A nanobody against the SH2 domain of sponge kinase SRK1

The target is the SH2 domain of tyrosine-protein kinase isoform SRK1 from Spongilla lacustris.

Target sequence: WFLGKIKRVEAEKMLNQSFNQVGSFLIRDSETTPGDFSLSVKDQDRVRHYRVRRLEDGSLFVTRRSTFQILHELVDHYKIETDGLCCKLLYPC

The binder is a 123-residue nanobody, numbered sequentially rather than by an antibody scheme.

Starting sequence: QVQLQESGGGLVQAGGSLRVSCAASGRSISDYTMAWFRQAPGKEREFLAAMTTSGRTKYGDSVRGRFTISRDYAKNSVDLQLDGLRPEDTAVYYCAAVDTDYEFLHPRDYDYWGQGTQVTVSS

Backbone model:
């Protein structure tokens, strides 16, 4: 699910392919902040984008309610908890 | 990189209305959650309203029912309609943006800020 240095438009194009369902997702490098990531998720009507940010200690978060040491933990959390996202992460792109 | 410029502030009588506007340049507002904050002298910035990339809205408790956030893609702007104004609403009104589909309440979660527009409500 980690696709590295792809742009938001490319992520949208990939996730909008007909075989991708609601809950299809990918993680990519942030276009704006080196060291941050973006989580792109297919929703019913569009692709939604969430920035994955870092605290001072290097922990990752989308919202400050939940923090993670590595991306895999973040992905596992949002597979089971919507927790403010548009939907759960179901299908790695 | 998005750049933000507020306008529409001014002096208004208590009970009156005012519309403040946030013009964005450099990027489309469709890529950002846009929010409004205000800061009265000696106070921290207070959350007023946000609109996510998907169109979800959130309002601060002190302004719910009185303020309305809207966006205009043609002008690439986000507006805040201020109704039922009170002297306590006197502040500098700031526009903010972040590139995520989430309505944060705290200023620290917004990366881009305008310079502010003064709203003054006389009694």
């Amino acid at each position: 699910w980690f696709l590295g240095k792809i742009k938001r438009v490319e992520a949208e194009k990939m996730l909008n392919q007909s075989f991708n369902q609601v809950g299809s997702f990918l993680i990519r490098d942030s276009e704006t902040t080196p060291g941050d990531f973006s989580l792109s998720v297919k929703d019913q009507d569009r692709v939604r984008h969430y920035r994955v940010r870092r605290l001072e200690d290097g922990s990752l978060f989308v919202t400050r309610r939940s923090t993670f040491q590595i991306l895999h933990e973040l992905v596992d959390h949002y597979k089971i908890e919507t927790d403010g996202l548009c939907c759960k992460l179901l299908y790695p792109c | 990189q998005v750049q933000l410029q507020e306008s529409g502030g001014g002096l208004v009588q208590a009970g009156g209305s005012l519309r403040v506007s946030c013009a964005a340049s450099g990027r489309s507002i469709s890529d950002y959650t846009m929010a409004w904050f205000r800061q009265a002298p000696g106070k921290e910035r207070e959350f007023l309203a946000a609109m996510t990339t998907s169109g979800r809205t959130k309002y601060g408790d002190s302004v719910r029912g009185r303020f309305t956030i809207s966006r205009d893609y043609a002008k690439n702007s986000v507006d805040l309609q201020l109704d039922g104004l009170r002297p306590e609403d006197t502040a500098v009104y700031y526009c903010a943006a972040v590139d995520t589909d989430y309505e944060f309440l705290h200023p620290r979660d917004y990366d881009y800020w305008g310079q502010g527009t003064q709203v003054t409500v006389s009694s």

The target site is rich in arginine. It comprises helix residue R8, strand residues R48 to R51, R53 and F61, and loop residues T32, V62 to R65 and D83 to L85. All structures and binding outcomes here are computed predictions, not measurements. Each round makes two swaps in the template, the best design so far.

1. D31I in CDR1 and T100G in CDR3 give an interface predicted to bind far worse. In the template, D31 forms a salt bridge with target R8, while T100 rests against target Y50 and R51 and hydrogen-bonds to the latter's backbone. The variant cannot be placed reliably. Isoleucine removes a charge and glycine a whole side chain, so either could be responsible.

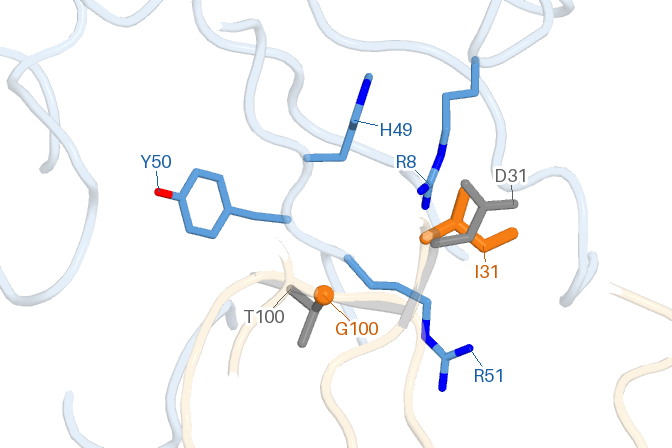
T100G and D31I are laid onto the template's pose near target R8, Y50 and R51, with old side chains gray, new ones orange and target residues blue. Throughout, dashed lines are the polar contacts of just the one model drawn; the discussion ignores those that don't recur across predictions.

2. With D101W and D109S in CDR3, modelled recognition is far poorer than in the template. D101 pairs backbone to backbone with target H49 and lies against target Y50, while D109 forms salt bridges with target R53 and R64. No dependable pose emerges, plausibly because two acids are withdrawn from a basic surface.

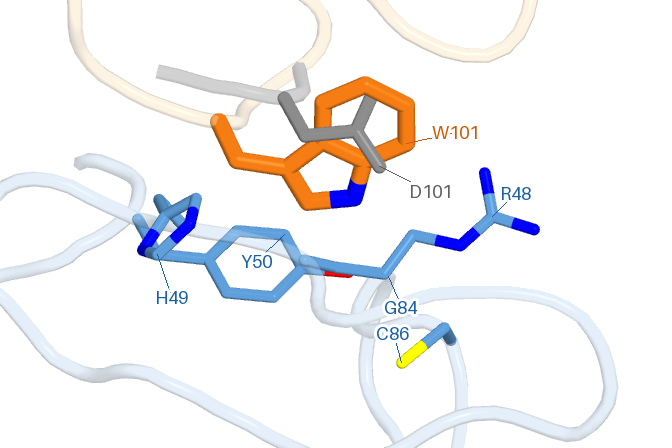
D101W is overlaid on the template's pose beside target R48, H49 and Y50.

3. The variant with D31Y in CDR1 and Y112W in CDR3 is expected to bind more strongly, and becomes the template. Y31 gives up the salt bridge and backbone hydrogen bond to target R8 but still leans on it. W112 reaches target T32, whereas Y112 has no steady partner. Elsewhere, binder R27 gains a salt bridge with target E31, and binder S54 stops packing against target R48. The larger ring at 112 may supply useful surface, though neither swap is tested alone.

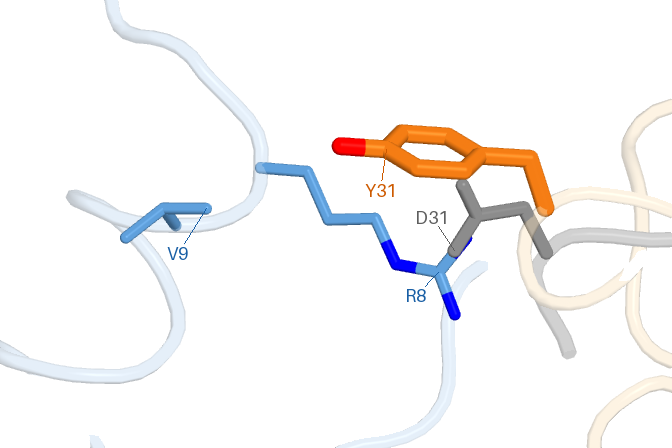
D31Y is shown with target R8 and V9.

4. After Y31T and, in CDR3, D99F, predicted binding deteriorates sharply. The template sets Y31 against target R8, and its D99 both hydrogen-bonds to target T32 and pairs with target R51. The variant's placement is uncertain, but a phenyl ring can make neither of these polar bonds, and threonine offers less surface than tyrosine.

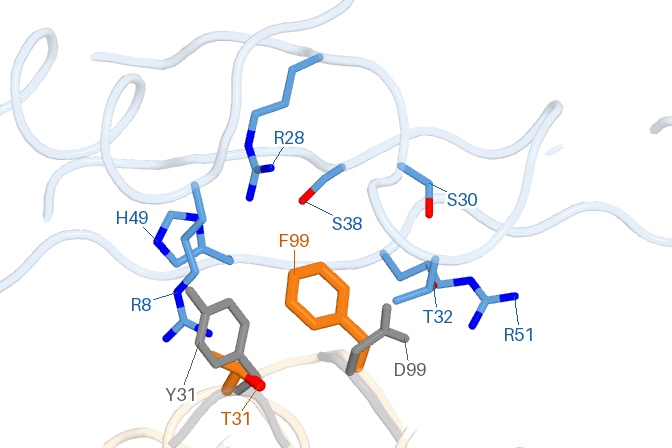
D99F and Y31T are overlaid on the template's pose near target R8, T32 and R51.

5. As a result of Y31D and D99E, computed affinity falls. D31 regains its salt bridge with target R8, and E99 joins it there, abandoning target T32 and R51. Binder T100 also loses its packing against target R51, and binder R27 its bridge to target E31, although binder S54 and D101 settle against target R48. Glutamate keeps the charge but adds a methylene, so reach may matter at 99.

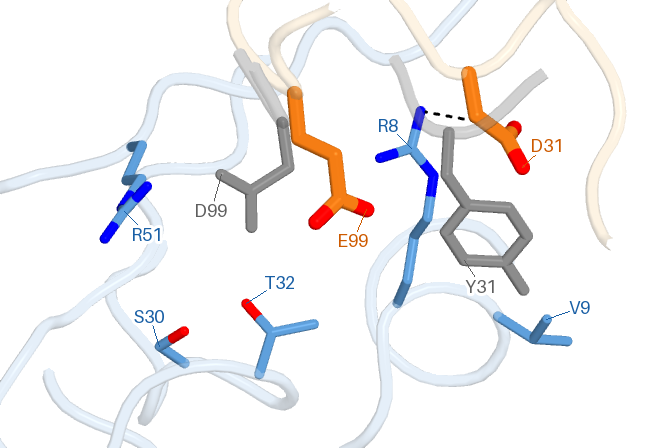
D99E and Y31D are shown with target R8, T32 and R51.

6. For the variant with S54R in CDR2 and Y102P in CDR3, the interface is predicted to bind far worse. S54 touches target R46 and hydrogen-bonds to target R48. Y102 lies against target T63 and G84 and hydrogen-bonds to target R65. Without a trustworthy pose, the likely causes are an arginine placed among arginines and a proline that removes the aromatic ring while constraining the loop.

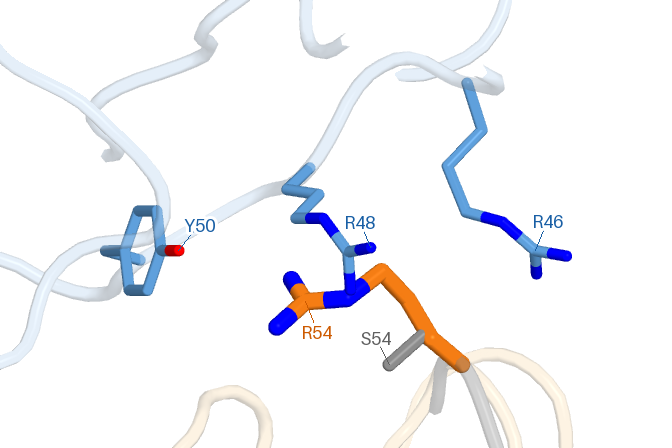
S54R is overlaid on the template's pose beside target R46, R48 and Y50.

7. With Y31Q and, in CDR3, F104Q, modelled recognition improves, and this variant becomes the template. Q31 keeps the contact with target R8. At 104, packing against target T63 gives way to a hydrogen bond with the backbone of target V62. Binder Y102 gains contacts with target Y50 and V62 and a hydrogen bond to the backbone of target D83. Binder R27 and S54 lose their polar bonds to the target, while binder R56 moves clear of the like-charged target R48. A better seated Y102 may underlie the gain, but neither swap can claim it alone.

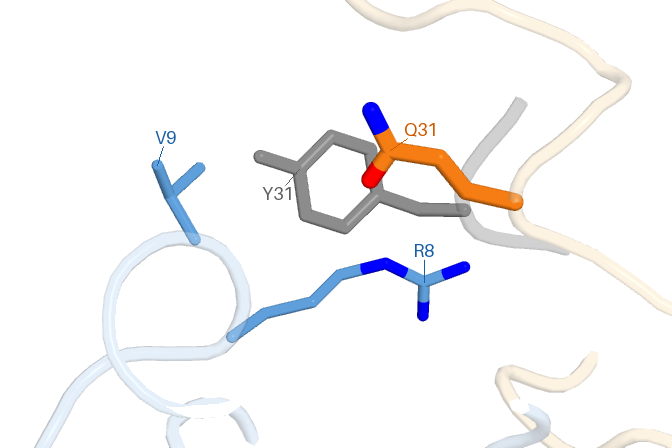
Y31Q is shown with target R8 and V9.

8. The variant with S54K and, in CDR3, R108A is expected to bind much more weakly than the template. S54 only grazes target R48, and R108 sits near target R64, a like charge whose removal might seem helpful. No reliable pose results, and the old contacts explain little, although lysine at 54 would bring positive charge toward a basic patch.

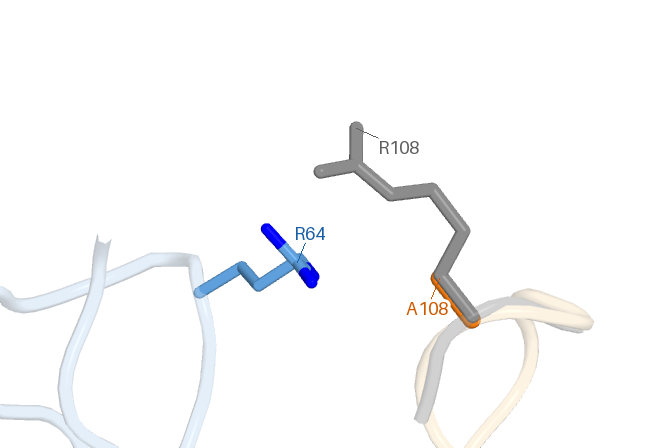
R108A is overlaid on the template's pose beside target R64.

9. After Y102F and D111N in CDR3, computed binding deteriorates severely. Y102 hydrogen-bonds to target R65 and the backbone of target D83, while D111 forms salt bridges with target R51 and R53. The new contacts are uncertain. Both swaps nearly preserve shape, which points to the missing hydroxyl, the missing charge or both.

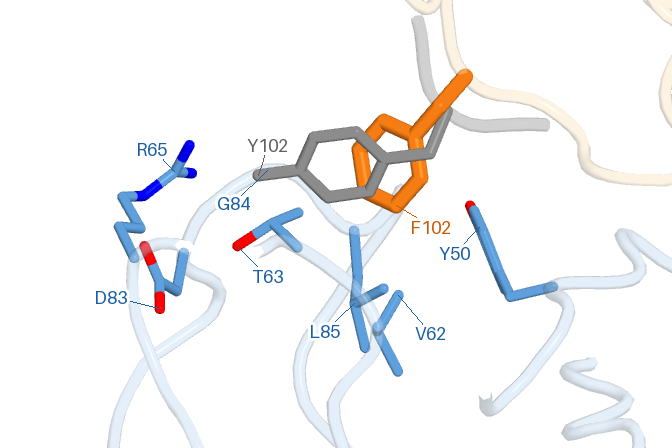
Y102F is shown with target Y50, R65 and D83 to L85.

10. As a result of D101W and D109Y, much predicted affinity is lost. In this template D101 has a salt bridge with target R48, and D109 pairs with target R53 and R64. The variant finds no convincing pose. Aromatic rings can stack on arginine, but here they seem a poor substitute for the two compact acids.

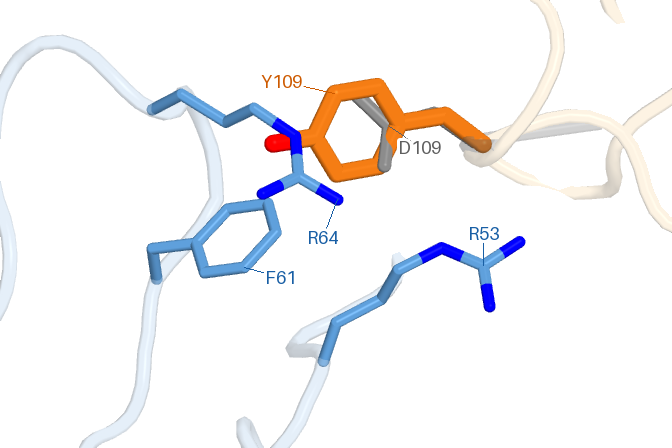
D109Y is overlaid on the template's pose near target R53, F61 and R64.

11. For the variant with S30D in CDR1 and R108I, the modelled interface binds far worse. Position 30 only brushes target R8, before and after. I108 ends the like-charge approach to target R64 and just skims target R53 and R64, while binder D101 loses its salt bridge with target R48. That loss may contribute, but the contacts do not account well for so large a drop.

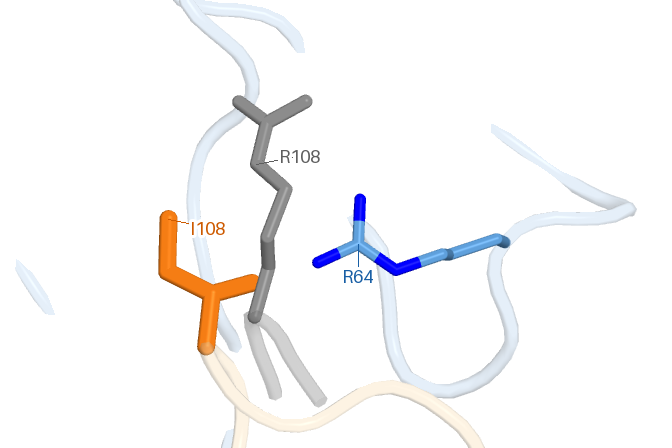
R108I is shown with target R64.

12. In the D101S and Y102N variant, predicted recognition is far poorer. S101 keeps the backbone pairing with target H49 and adds a hydrogen bond there, but loses target R48 and Y50. Of the tyrosine's partners, N102 retains only target Y50, and binder W112 leaves target T32. Backbone pairing apparently cannot make up for the lost charge and packing.

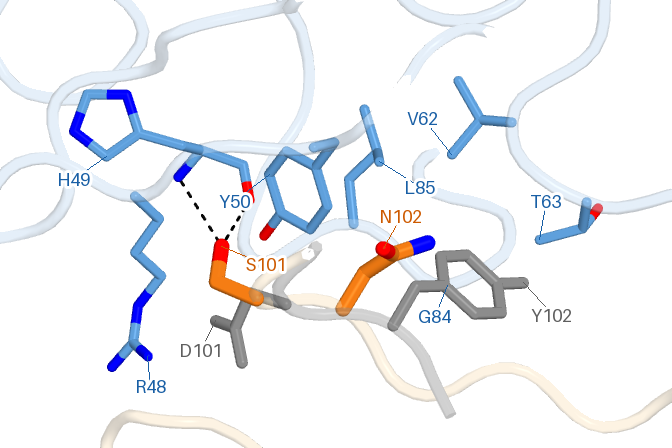
Y102N and D101S are shown with target R48, H49, Y50 and V62.

13. The D101L and D109W variant is expected to bind much more weakly. The template's acids engage target R48, R53 and R64, and neither replacement can form a salt bridge. No pose is secure, but the outcome again suggests that hydrophobic bulk does not replace charge at this pair of positions.

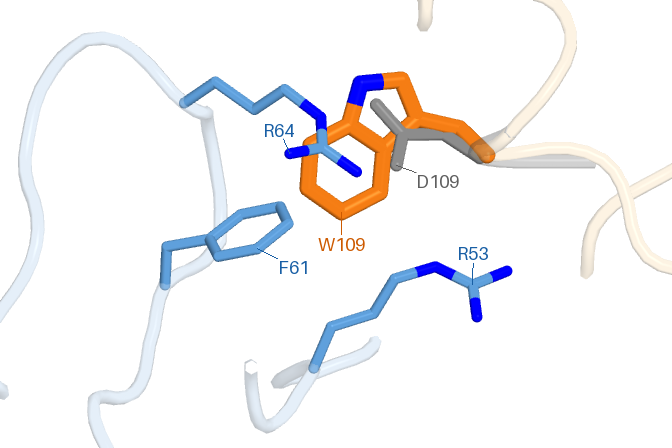
D109W is overlaid on the template's pose near target R53, F61 and R64.

14. After D99F and Y102G, modelled binding deteriorates greatly. D99 holds target T32 and R51, while Y102 nestles among target Y50, V62, T63, G84 and L85. The variant has no well-defined placement. Phenylalanine forfeits the polar bonds, and glycine presumably leaves the tyrosine's niche empty.

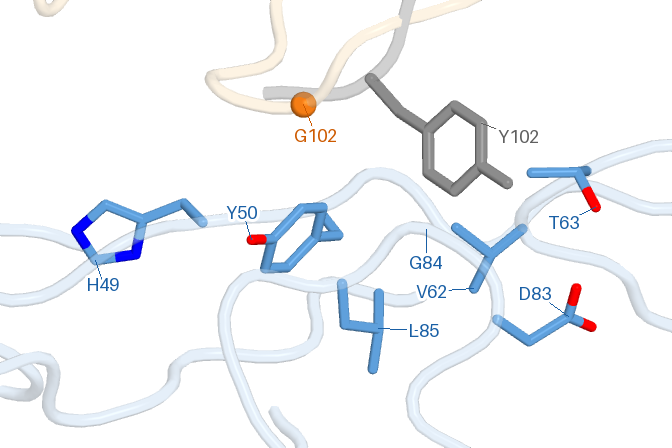
Y102G is shown with target Y50, V62, T63, G84 and L85.

15. With D101Y and Y102T, a large share of computed affinity is lost. The swaps in effect move the tyrosine back one position, sacrificing the acid that pairs with target R48. The pose is unresolved, but threonine is probably too short to span the space from target Y50 to R65 and D83.

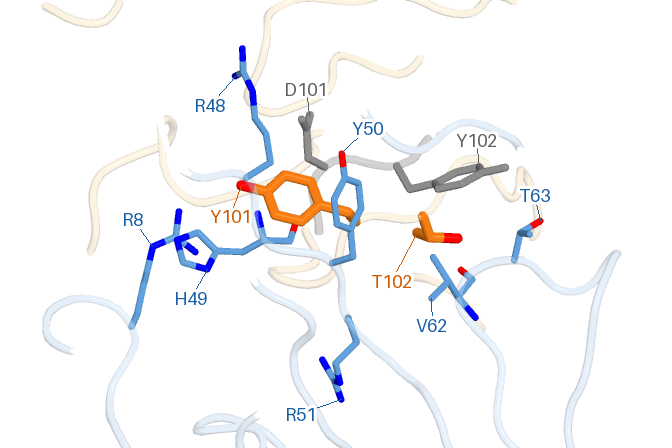
Y102T and D101Y are overlaid on the template's pose near target R48, Y50, V62 and T63.

16. For the Y102L and D109G variant, the interface is predicted to bind far worse. L102 touches only target Y50. G109 has no salt bridges and scarcely reaches target R53, and binder Q104 loses its hydrogen bond to target V62. Leucine preserves some nonpolar contact, but the loop appears to lose its hold on both the niche and the arginines.

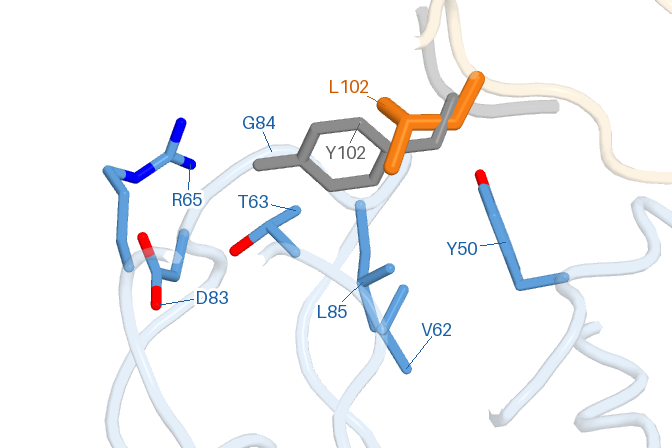
Y102L is shown with target Y50, V62, R65 and D83.

The best design is the template from round 7, carrying D31Q, F104Q and Y112W relative to the start. It is predicted to bind far better than the starting nanobody, with moderate confidence in the modelled interface.

Final sequence: QVQLQESGGGLVQAGGSLRVSCAASGRSISQYTMAWFRQAPGKEREFLAAMTTSGRTKYGDSVRGRFTISRDYAKNSVDLQLDGLRPEDTAVYYCAAVDTDYEQLHPRDYDWWGQGTQVTVSS

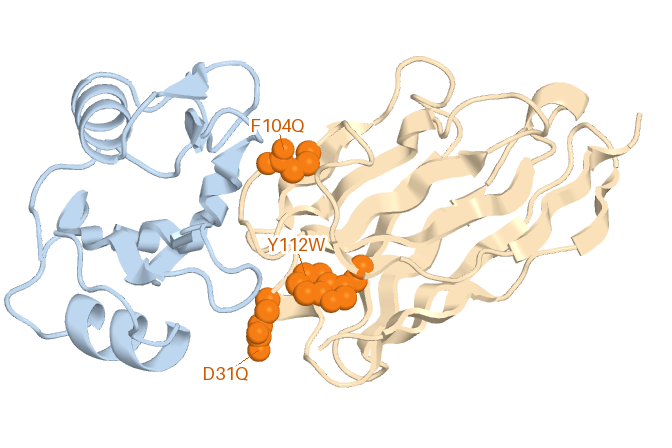
The final complex is shown with the target pale blue, the binder pale orange and side chains that differ from the start as orange spheres.

The predictions favor a binder whose CDR3 meets the target's arginines with short acids: D99 for target R51, D101 for target R48, D109 for target R53 and R64, and D111 for target R51 and R53. Binder T100 and D101 fasten the loop to the target's strand backbone, and Y102 supplies a ring and a hydroxyl to the niche beside target Y50. Around this core, the favored design has glutamine at 104 to bond to the target's backbone, tryptophan at 112 against target T32, and glutamine at 31, where contact with target R8 needs no charge.

Because the swaps come in pairs, preferences at single positions remain inferences. The predictions disfavor variants that neutralize the CDR3 acids, lengthen D99, strip T100 or replace Y102, even with phenylalanine. They also disfavor those that put a positive charge at 54 or remove R108, however awkward its position beside target R64 appears.